Interviewer: What is the target?

Designer: A MarR family winged helix-turn-helix transcriptional regulator from Alphaproteobacteria, possibly just one domain of it. The site is mostly helical, with nonpolar and aromatic side chains bordered by charged ones. All structures and effects on binding here are computed estimates, untested by experiment.

Interviewer: The target sequence is: MSAHQVLLDNIEATLKDAGVPRLSWYDALLEIDKADAEGIRPFELKERLLLPQYGMSRLLDRMEKAGFIDRQDVEDDGRGQVVRLTHKGRSIRQTMWPVYAEALTRLVEQRVTKDEATELARLLRKITGLKS

The starting minibinder, 94 residues long, is: MWSKEEIIEEVRALAELVERIIRSGDPEEKRRLRRELEERSDRLLEVIERQMPEEVASAYAAFMVYEVLAIVSGRPSLAENPARRVISLVRASR

Folding the sequences together gives this model.
């Protein structure tokens, strides 16, 4: 199991324990928020989130049902949909931020010193940089 | 001697650079941007260690870990959220 997978698993557990949406919803809310008033097309969102097609459709359906996003047809063929955050979607993202920040703080800052974190970052650069 | 605003702007720029690296489809661009990220991140660490309280330095060192993890996982939010924490601590210092 890779270090980033252990990190992601711990973040997900913290979000679950706090009763807020899982990390994939937060990532989606973030990307949709970045698109602002113009909104984002589902295929572009899928590419930014690196999700398979059916995972994207299911995610959007659930987020819309929860009231976090709106989808609006720009064209009649359904491929012209644009996704935007609702007020509720912006609000839940803001609620999730302190929980997410707490989890990140707990996973690194509270477990290692500043010097250890610096060295860890440098070691990770070396290991991951060899493949680029 | 960096101002608080200069430090904050650089932290934001580093988080934005992580996202650019993740989204780049060009391996040569990824390598170039990653080297730039590493150089600027190390420079800012020296500034923060010299000018800011230990709590800020600790949060920033953690952010440096999250830069790499965000890139490897393809998740910009892993860097964005630690960046926001560093910025918040910089603003609260003094």
């Amino acid at each position: 199991m890779s270090a980033h997978q252990v990190l992601l698993d711990n973040i997900e557990a913290t979000l679950k324990d706090a009763g807020v949406p899982r990390l994939s919803w937060y990532d989606a809310l973030l990307e949709i928020d970045k698109a602002d008033a113009e909104g984002i097309r589902p295929f572009e969102l899928k590419e930014r989130l690196l999700l398979p097609q059916y995972g994207m459709s299911r995610l959007l359906d659930r987020m819309e049902k929860a009231g976090f996003i709106d989808r609006q047809d720009v064209e009649d063929d359904g491929r012209g949909q644009v996704v935007r955050l609702t007020h509720k979607g912006r609000s839940i993202r803001q609620t999730m931020w302190p929980v997410y920040a707490e989890a990140l703080t707990r996973l690194v800052e509270q477990r290692v010193t500043k010097d250890e974190a610096t060295e860890l970052a440098r070691l990770l650069r070396k290991i991951t940089g060899l493949k680029s | 001697m960096w101002s608080k605003e200069e430090i904050i702007e650089e932290v934001r720029a580093l988080a934005e650079l992580v996202e650019r690296i993740i989204r780049s489809g060009d391996p040569e661009e990824k390598r170039r941007l990653r080297r730039e990220l590493e150089e600027r991140s190390d420079r800012l660490l020296e500034v923060i260690e010299r000018q800011m309280p230990e709590e800020v330095a600790s949060a920033y060192a953690a952010f440096m870990v999250y830069e790499v993890l965000a890139i490897v996982s393809g998740r910009p939010s892993l860097a964005e959220n630690p960046a926001r924490r560093v910025i918040s601590l910089v603003r609260a210092s003094r």

Each variant is compared with the parent, the best design so far. What does E38D do in the binder's second helix?

Designer: It is predicted to leave binding about the same. The shorter acid still lies against target R125 and adds a salt bridge, to no evident benefit.

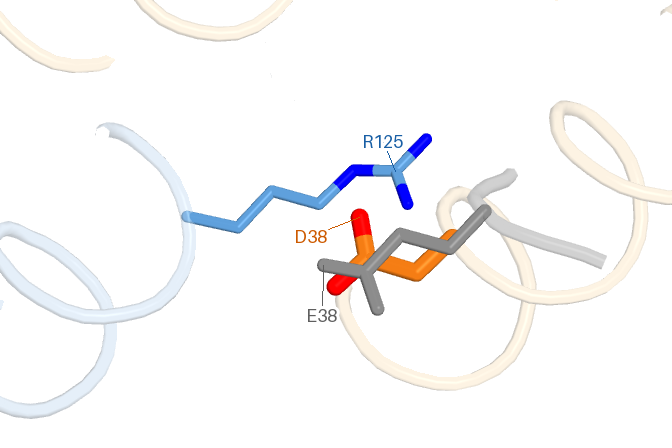
E38D beside target R125, with the old side chain gray, the new one orange and target residues blue. Here and below, any dashes link polar atoms that lie close in one sampled model; the text counts only contacts that most of the models share.

Interviewer: And R75D+N81Q?

Designer: The binder is far less likely to bind, by the model, and no reliable pose emerges. In the parent, loop residue R75 touches target L23 and pairs with D27, while binder N81 hydrogen-bonds to target W97. An acid facing D27 could be repelled, but either swap may be responsible.

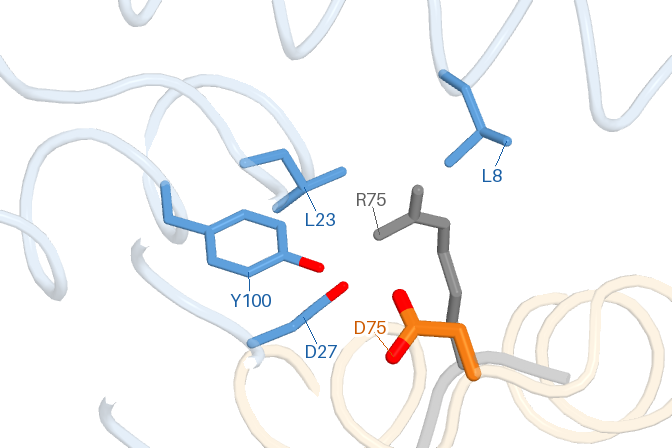
R75D near target L23 and D27, with the variant laid onto the parent's pose.

Interviewer: What about E49S, in helix 2?

Designer: Predicted stability hardly moves. Serine trades a salt bridge with target K114 for a hydrogen bond and removes a negative charge near target D115. Those effects may cancel.

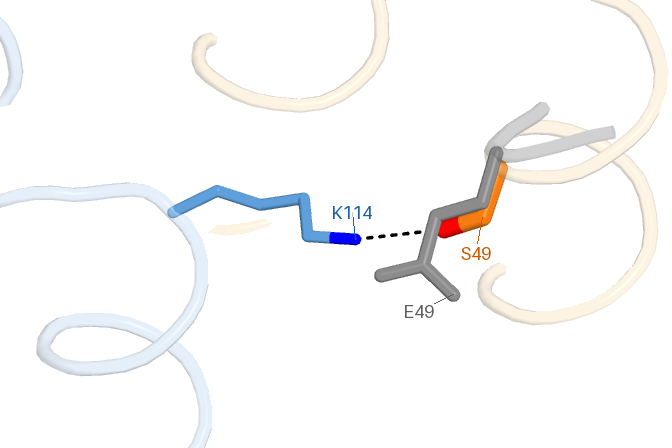
E49S beside target K114.

Interviewer: L78V, in helix 4?

Designer: Binding is about as likely, by the model. Leucine rests against target L8 and Y100, whereas valine only grazes them, so that packing seems dispensable here.

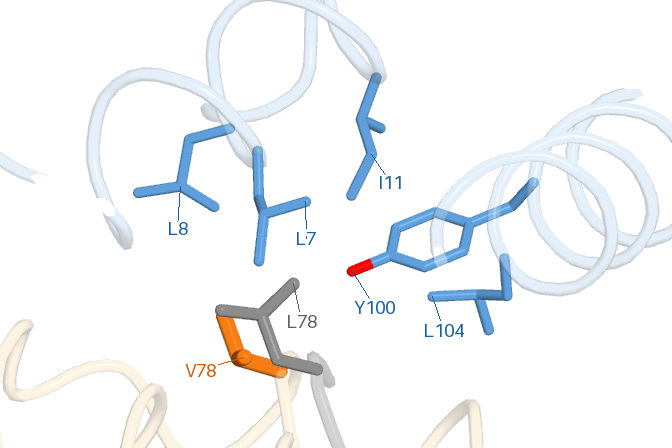
L78V among target L7, L8, I11, Y100 and L104.

Interviewer: How does A61W fare in helix 3?

Designer: It is predicted to destabilize the complex. Tryptophan keeps alanine's contact with target K114 and reaches T118, but binder E49 and A57 lose their respective salt bridge and packing with K114. The large ring probably crowds that lysine.

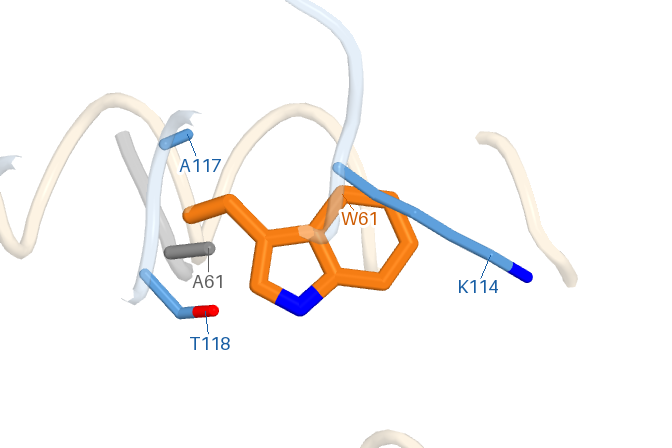
A61W near target K114, A117 and T118.

Interviewer: And R34K+V72I?

Designer: Together they leave predicted binding essentially unchanged. In helix 2, lysine loses arginine's hydrogen bond to target T128. In helix 3, isoleucine meets target H4 and T128 just as valine does.

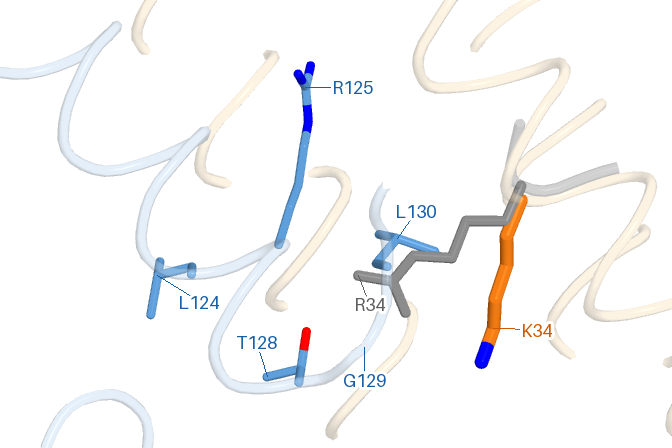
R34K near target R125, T128 and L130.

Interviewer: What does E38Q do?

Designer: It has little effect on predicted stability. Neutral glutamine still lies against target R125, suggesting that this position needs no charge.

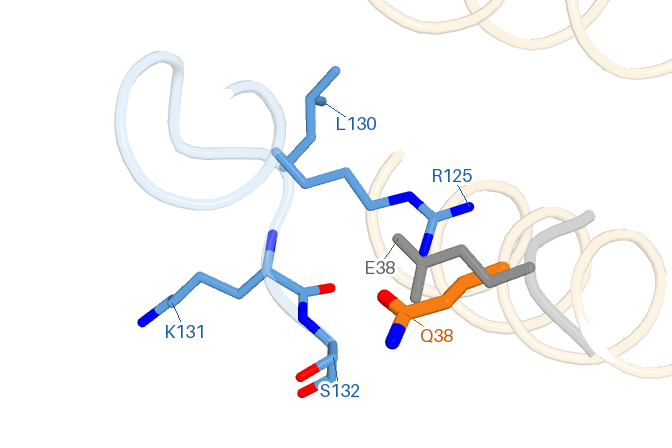
E38Q near target R125, L130 and S132.

Interviewer: And R84E, in helix 4?

Designer: It is predicted to boost binding, and becomes the parent. Both side chains pack against target W97, so the contacts don't explain the gain. Target R93 is nearby and might prefer an acidic neighbor, though no salt bridge appears.

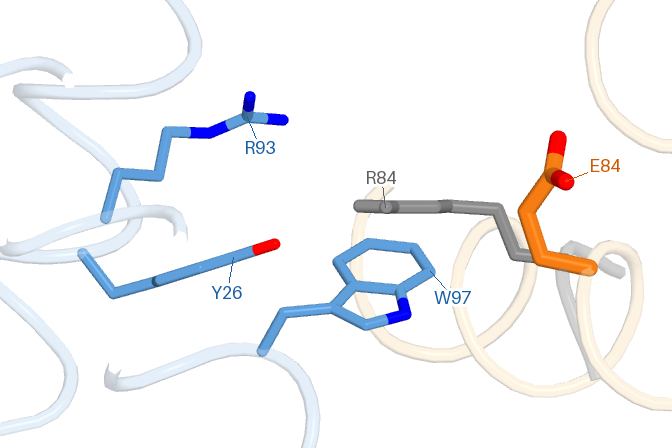
R84E near target Y26, R93 and W97.

Interviewer: S58V, in helix 3?

Designer: The variant is no more or less likely to bind, by the model. Valine sits against target E109 and K114, which serine only brushes, but nonpolar contact with these flexible, charged residues may be worth little.

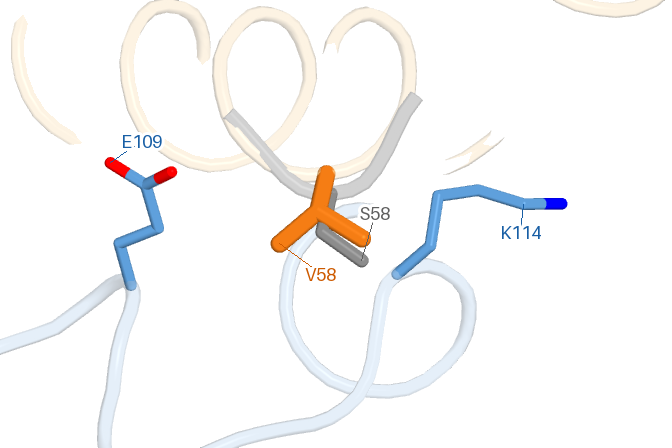
S58V beside target E109 and K114.

Interviewer: What about E38Q+L78Y?

Designer: Predicted binding holds steady. Glutamine stays on target R125. Tyrosine keeps leucine's current contacts with target L7 and Y100 and extends to H4 and I11, so there is room for a ring but no apparent reward.

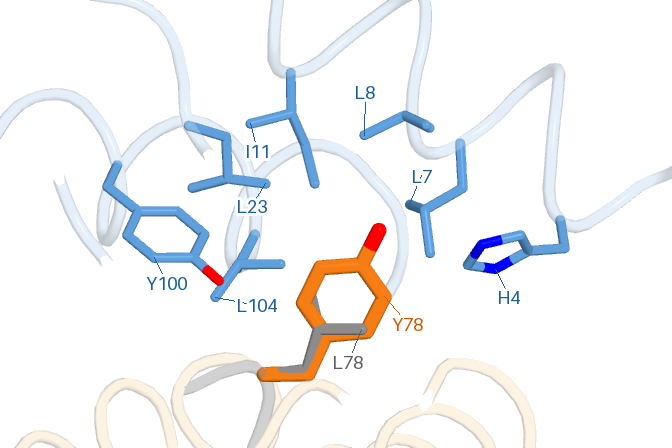
L78Y among target H4, L7, I11 and Y100.

Interviewer: And E38Q+R85Q?

Designer: The complex is predicted to be about as stable. Position 38 keeps its contact, while binder Q85, in helix 4, gives up arginine's salt bridge to target E109 and touches T105. New hydrogen bonds to E109 from binder S58 and the A59 backbone may compensate.

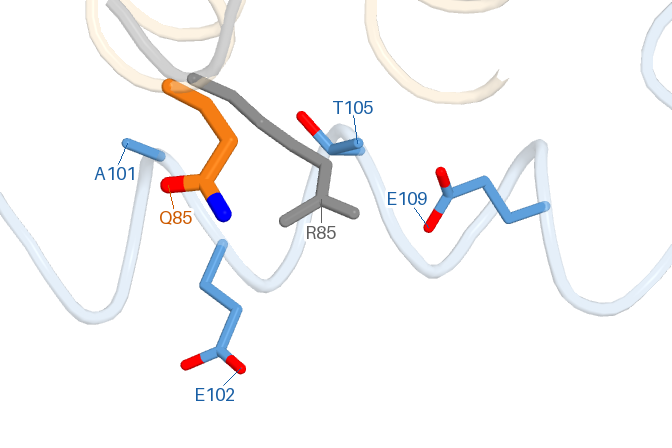
R85Q near target A101, T105 and E109.

Interviewer: How about A62W+L78V?

Designer: That pair is predicted to diminish binding. In helix 3, tryptophan reaches beyond target V108 and E109 to V112, A117 and L120, but binder Y66 loses its hydrogen bond to the target L104 backbone, and V78 makes no lasting contact. Since L78V was tolerated in the earlier parent, crowding by tryptophan is the likelier cause, though unproven.

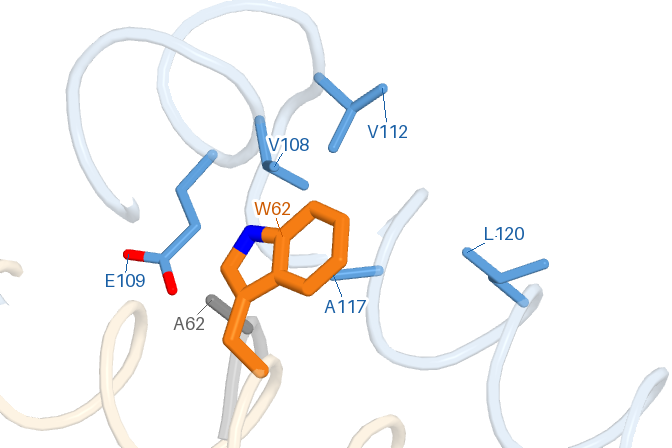
A62W among target V108, E109, V112, A117 and L120.

Interviewer: V72H+S77L?

Designer: It is predicted to destabilize the complex severely, and the pose shifts. Binder S77, in helix 4, normally hydrogen-bonds to target D27 and Y100. Leucine cannot, and ends up against A101. Histidine leaves target H4 for Y26 and W97, and salt bridges from binder helix 1 disappear. Either larger side chain could be forcing the move.

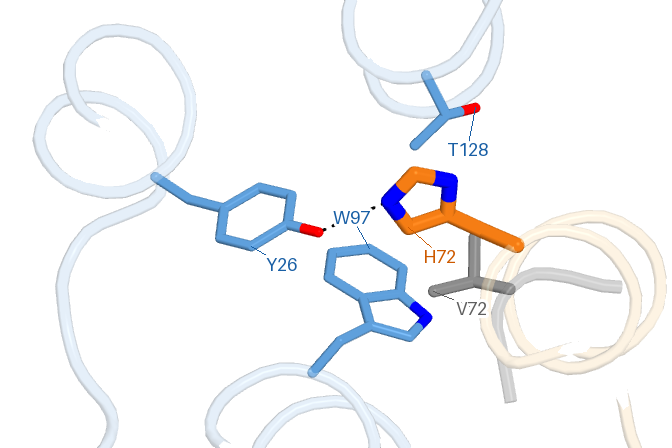
V72H near target Y26, W97 and T128, with the old binder laid onto the new pose.

Interviewer: What does N81V do in helix 4?

Designer: This variant is more likely to bind, by the model, and is the new parent. In the outgoing parent, asparagine touches target Y100, A101 and L104, and valine adds Y26 and W97. A compact nonpolar group probably suits this aromatic hollow better than an amide, which is costly to strip of water.

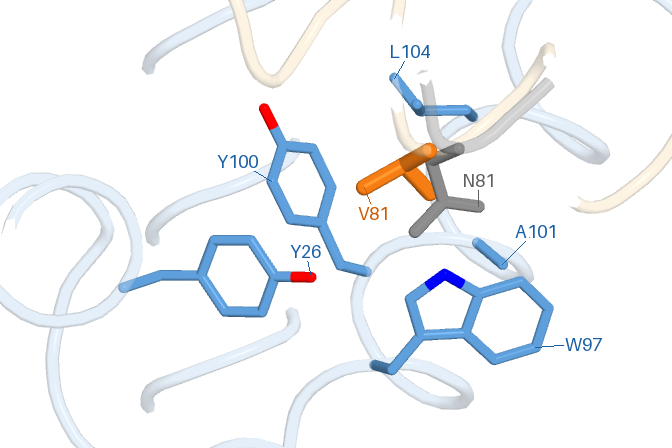
N81V among target Y26, W97, Y100, A101 and L104.

Interviewer: And R23Y, in helix 1?

Designer: Predicted binding is much the same. Tyrosine replaces the salt bridge to target E31 with a hydrogen bond and still rests on R48, though without arginine's bond to its backbone. A positive charge seems optional here.

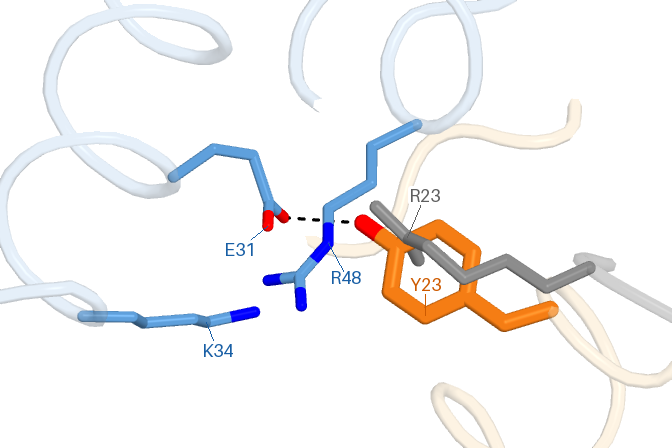
R23Y near target E31, K34 and R48.

Interviewer: L45F, in helix 2?

Designer: It makes little difference to predicted stability. The ring keeps leucine's contact with target T118 and reaches K114. That lysine gains binder E54 as a partner but loses A57, which looks like an even exchange.

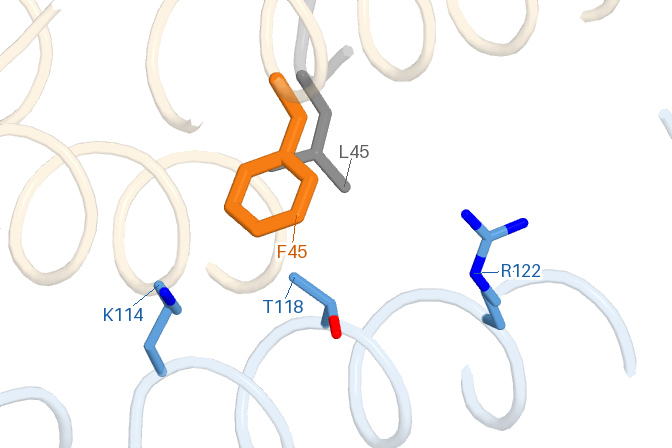
L45F near target K114, T118 and R122.

Interviewer: What about R75S+V81Y?

Designer: The pair is predicted to diminish binding sharply. Serine reduces the salt bridge with target D27 to a hydrogen bond. Of valine's partners, tyrosine retains only target W97, suggesting that it is too big for the hollow. The two effects can't be separated.

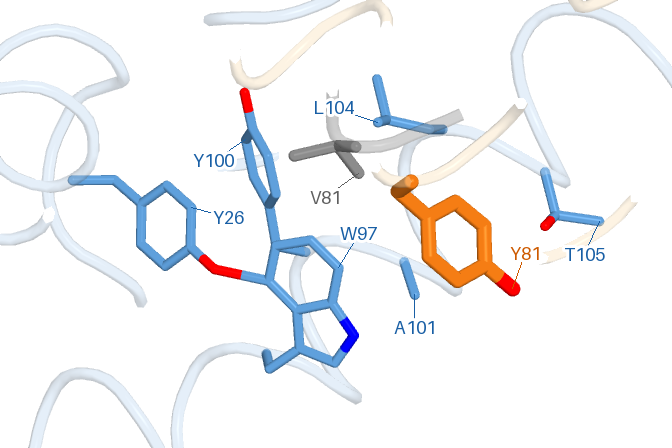
V81Y near target Y26, W97, Y100, A101 and L104.

Interviewer: And Y66F+S88R?

Designer: Together they are predicted to stabilize the complex, and both are kept. In helix 3, phenylalanine stays on target L104 and V108, but loses the L7 contact and the hydrogen bond to the L104 backbone. In helix 4, arginine reaches target W97, where serine has no steady contact. Burying a less polar ring may help, as may laying a cation against tryptophan, but neither swap is isolated.

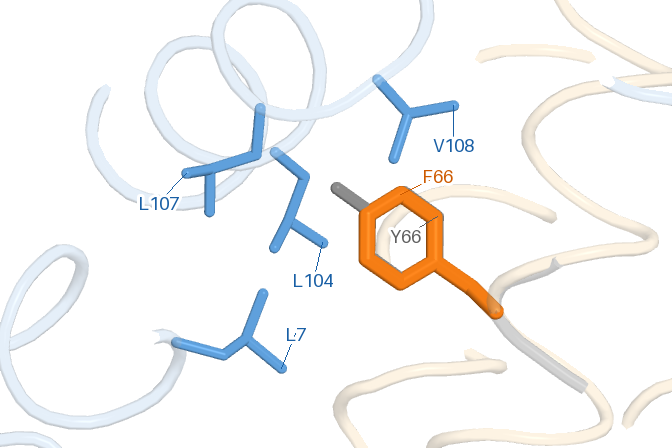
Y66F among target L7, L104, L107 and V108.

Interviewer: Which design is best overall?

Designer: The one carrying Y66F+N81V+R84E+S88R. By the model, it is far more likely to bind than the starting design, and its interface is confidently predicted.

Its sequence is: MWSKEEIIEEVRALAELVERIIRSGDPEEKRRLRRELEERSDRLLEVIERQMPEEVASAYAAFMVFEVLAIVSGRPSLAEVPAERVIRLVRASR

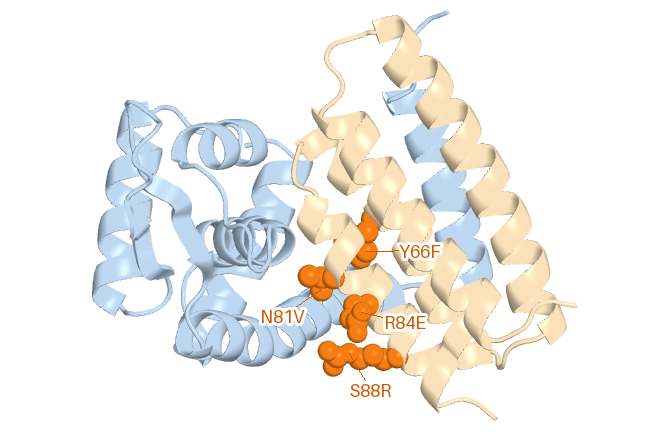
The final complex, with the target pale blue, the binder pale orange and side chains that differ from the start as orange spheres.

Interviewer: So what does this target want from a binder?

Designer: The predictions favor a nonpolar core from helices 3 and 4. Binder V65, F66, V68 and L69 cover the target surface around L104, V108, L120 and L124. Position 81 suits a compact hydrophobic residue among target Y26, W97 and Y100. Beside W97, the model prefers glutamate to arginine at 84, and favors arginine at 88 when paired with phenylalanine at 66.

The predictions also favor keeping binder R75 and S77 as polar partners for target D27, although the evidence comes only from double swaps. Positions 61 and 62 appear best left small, while changes at 23, 38, 45, 49, 58 and 78 are largely tolerated without gain. Avoid tryptophan at 61, and be wary of bulky rings at 62, 72 or 81, an acid at 75 and leucine at 77.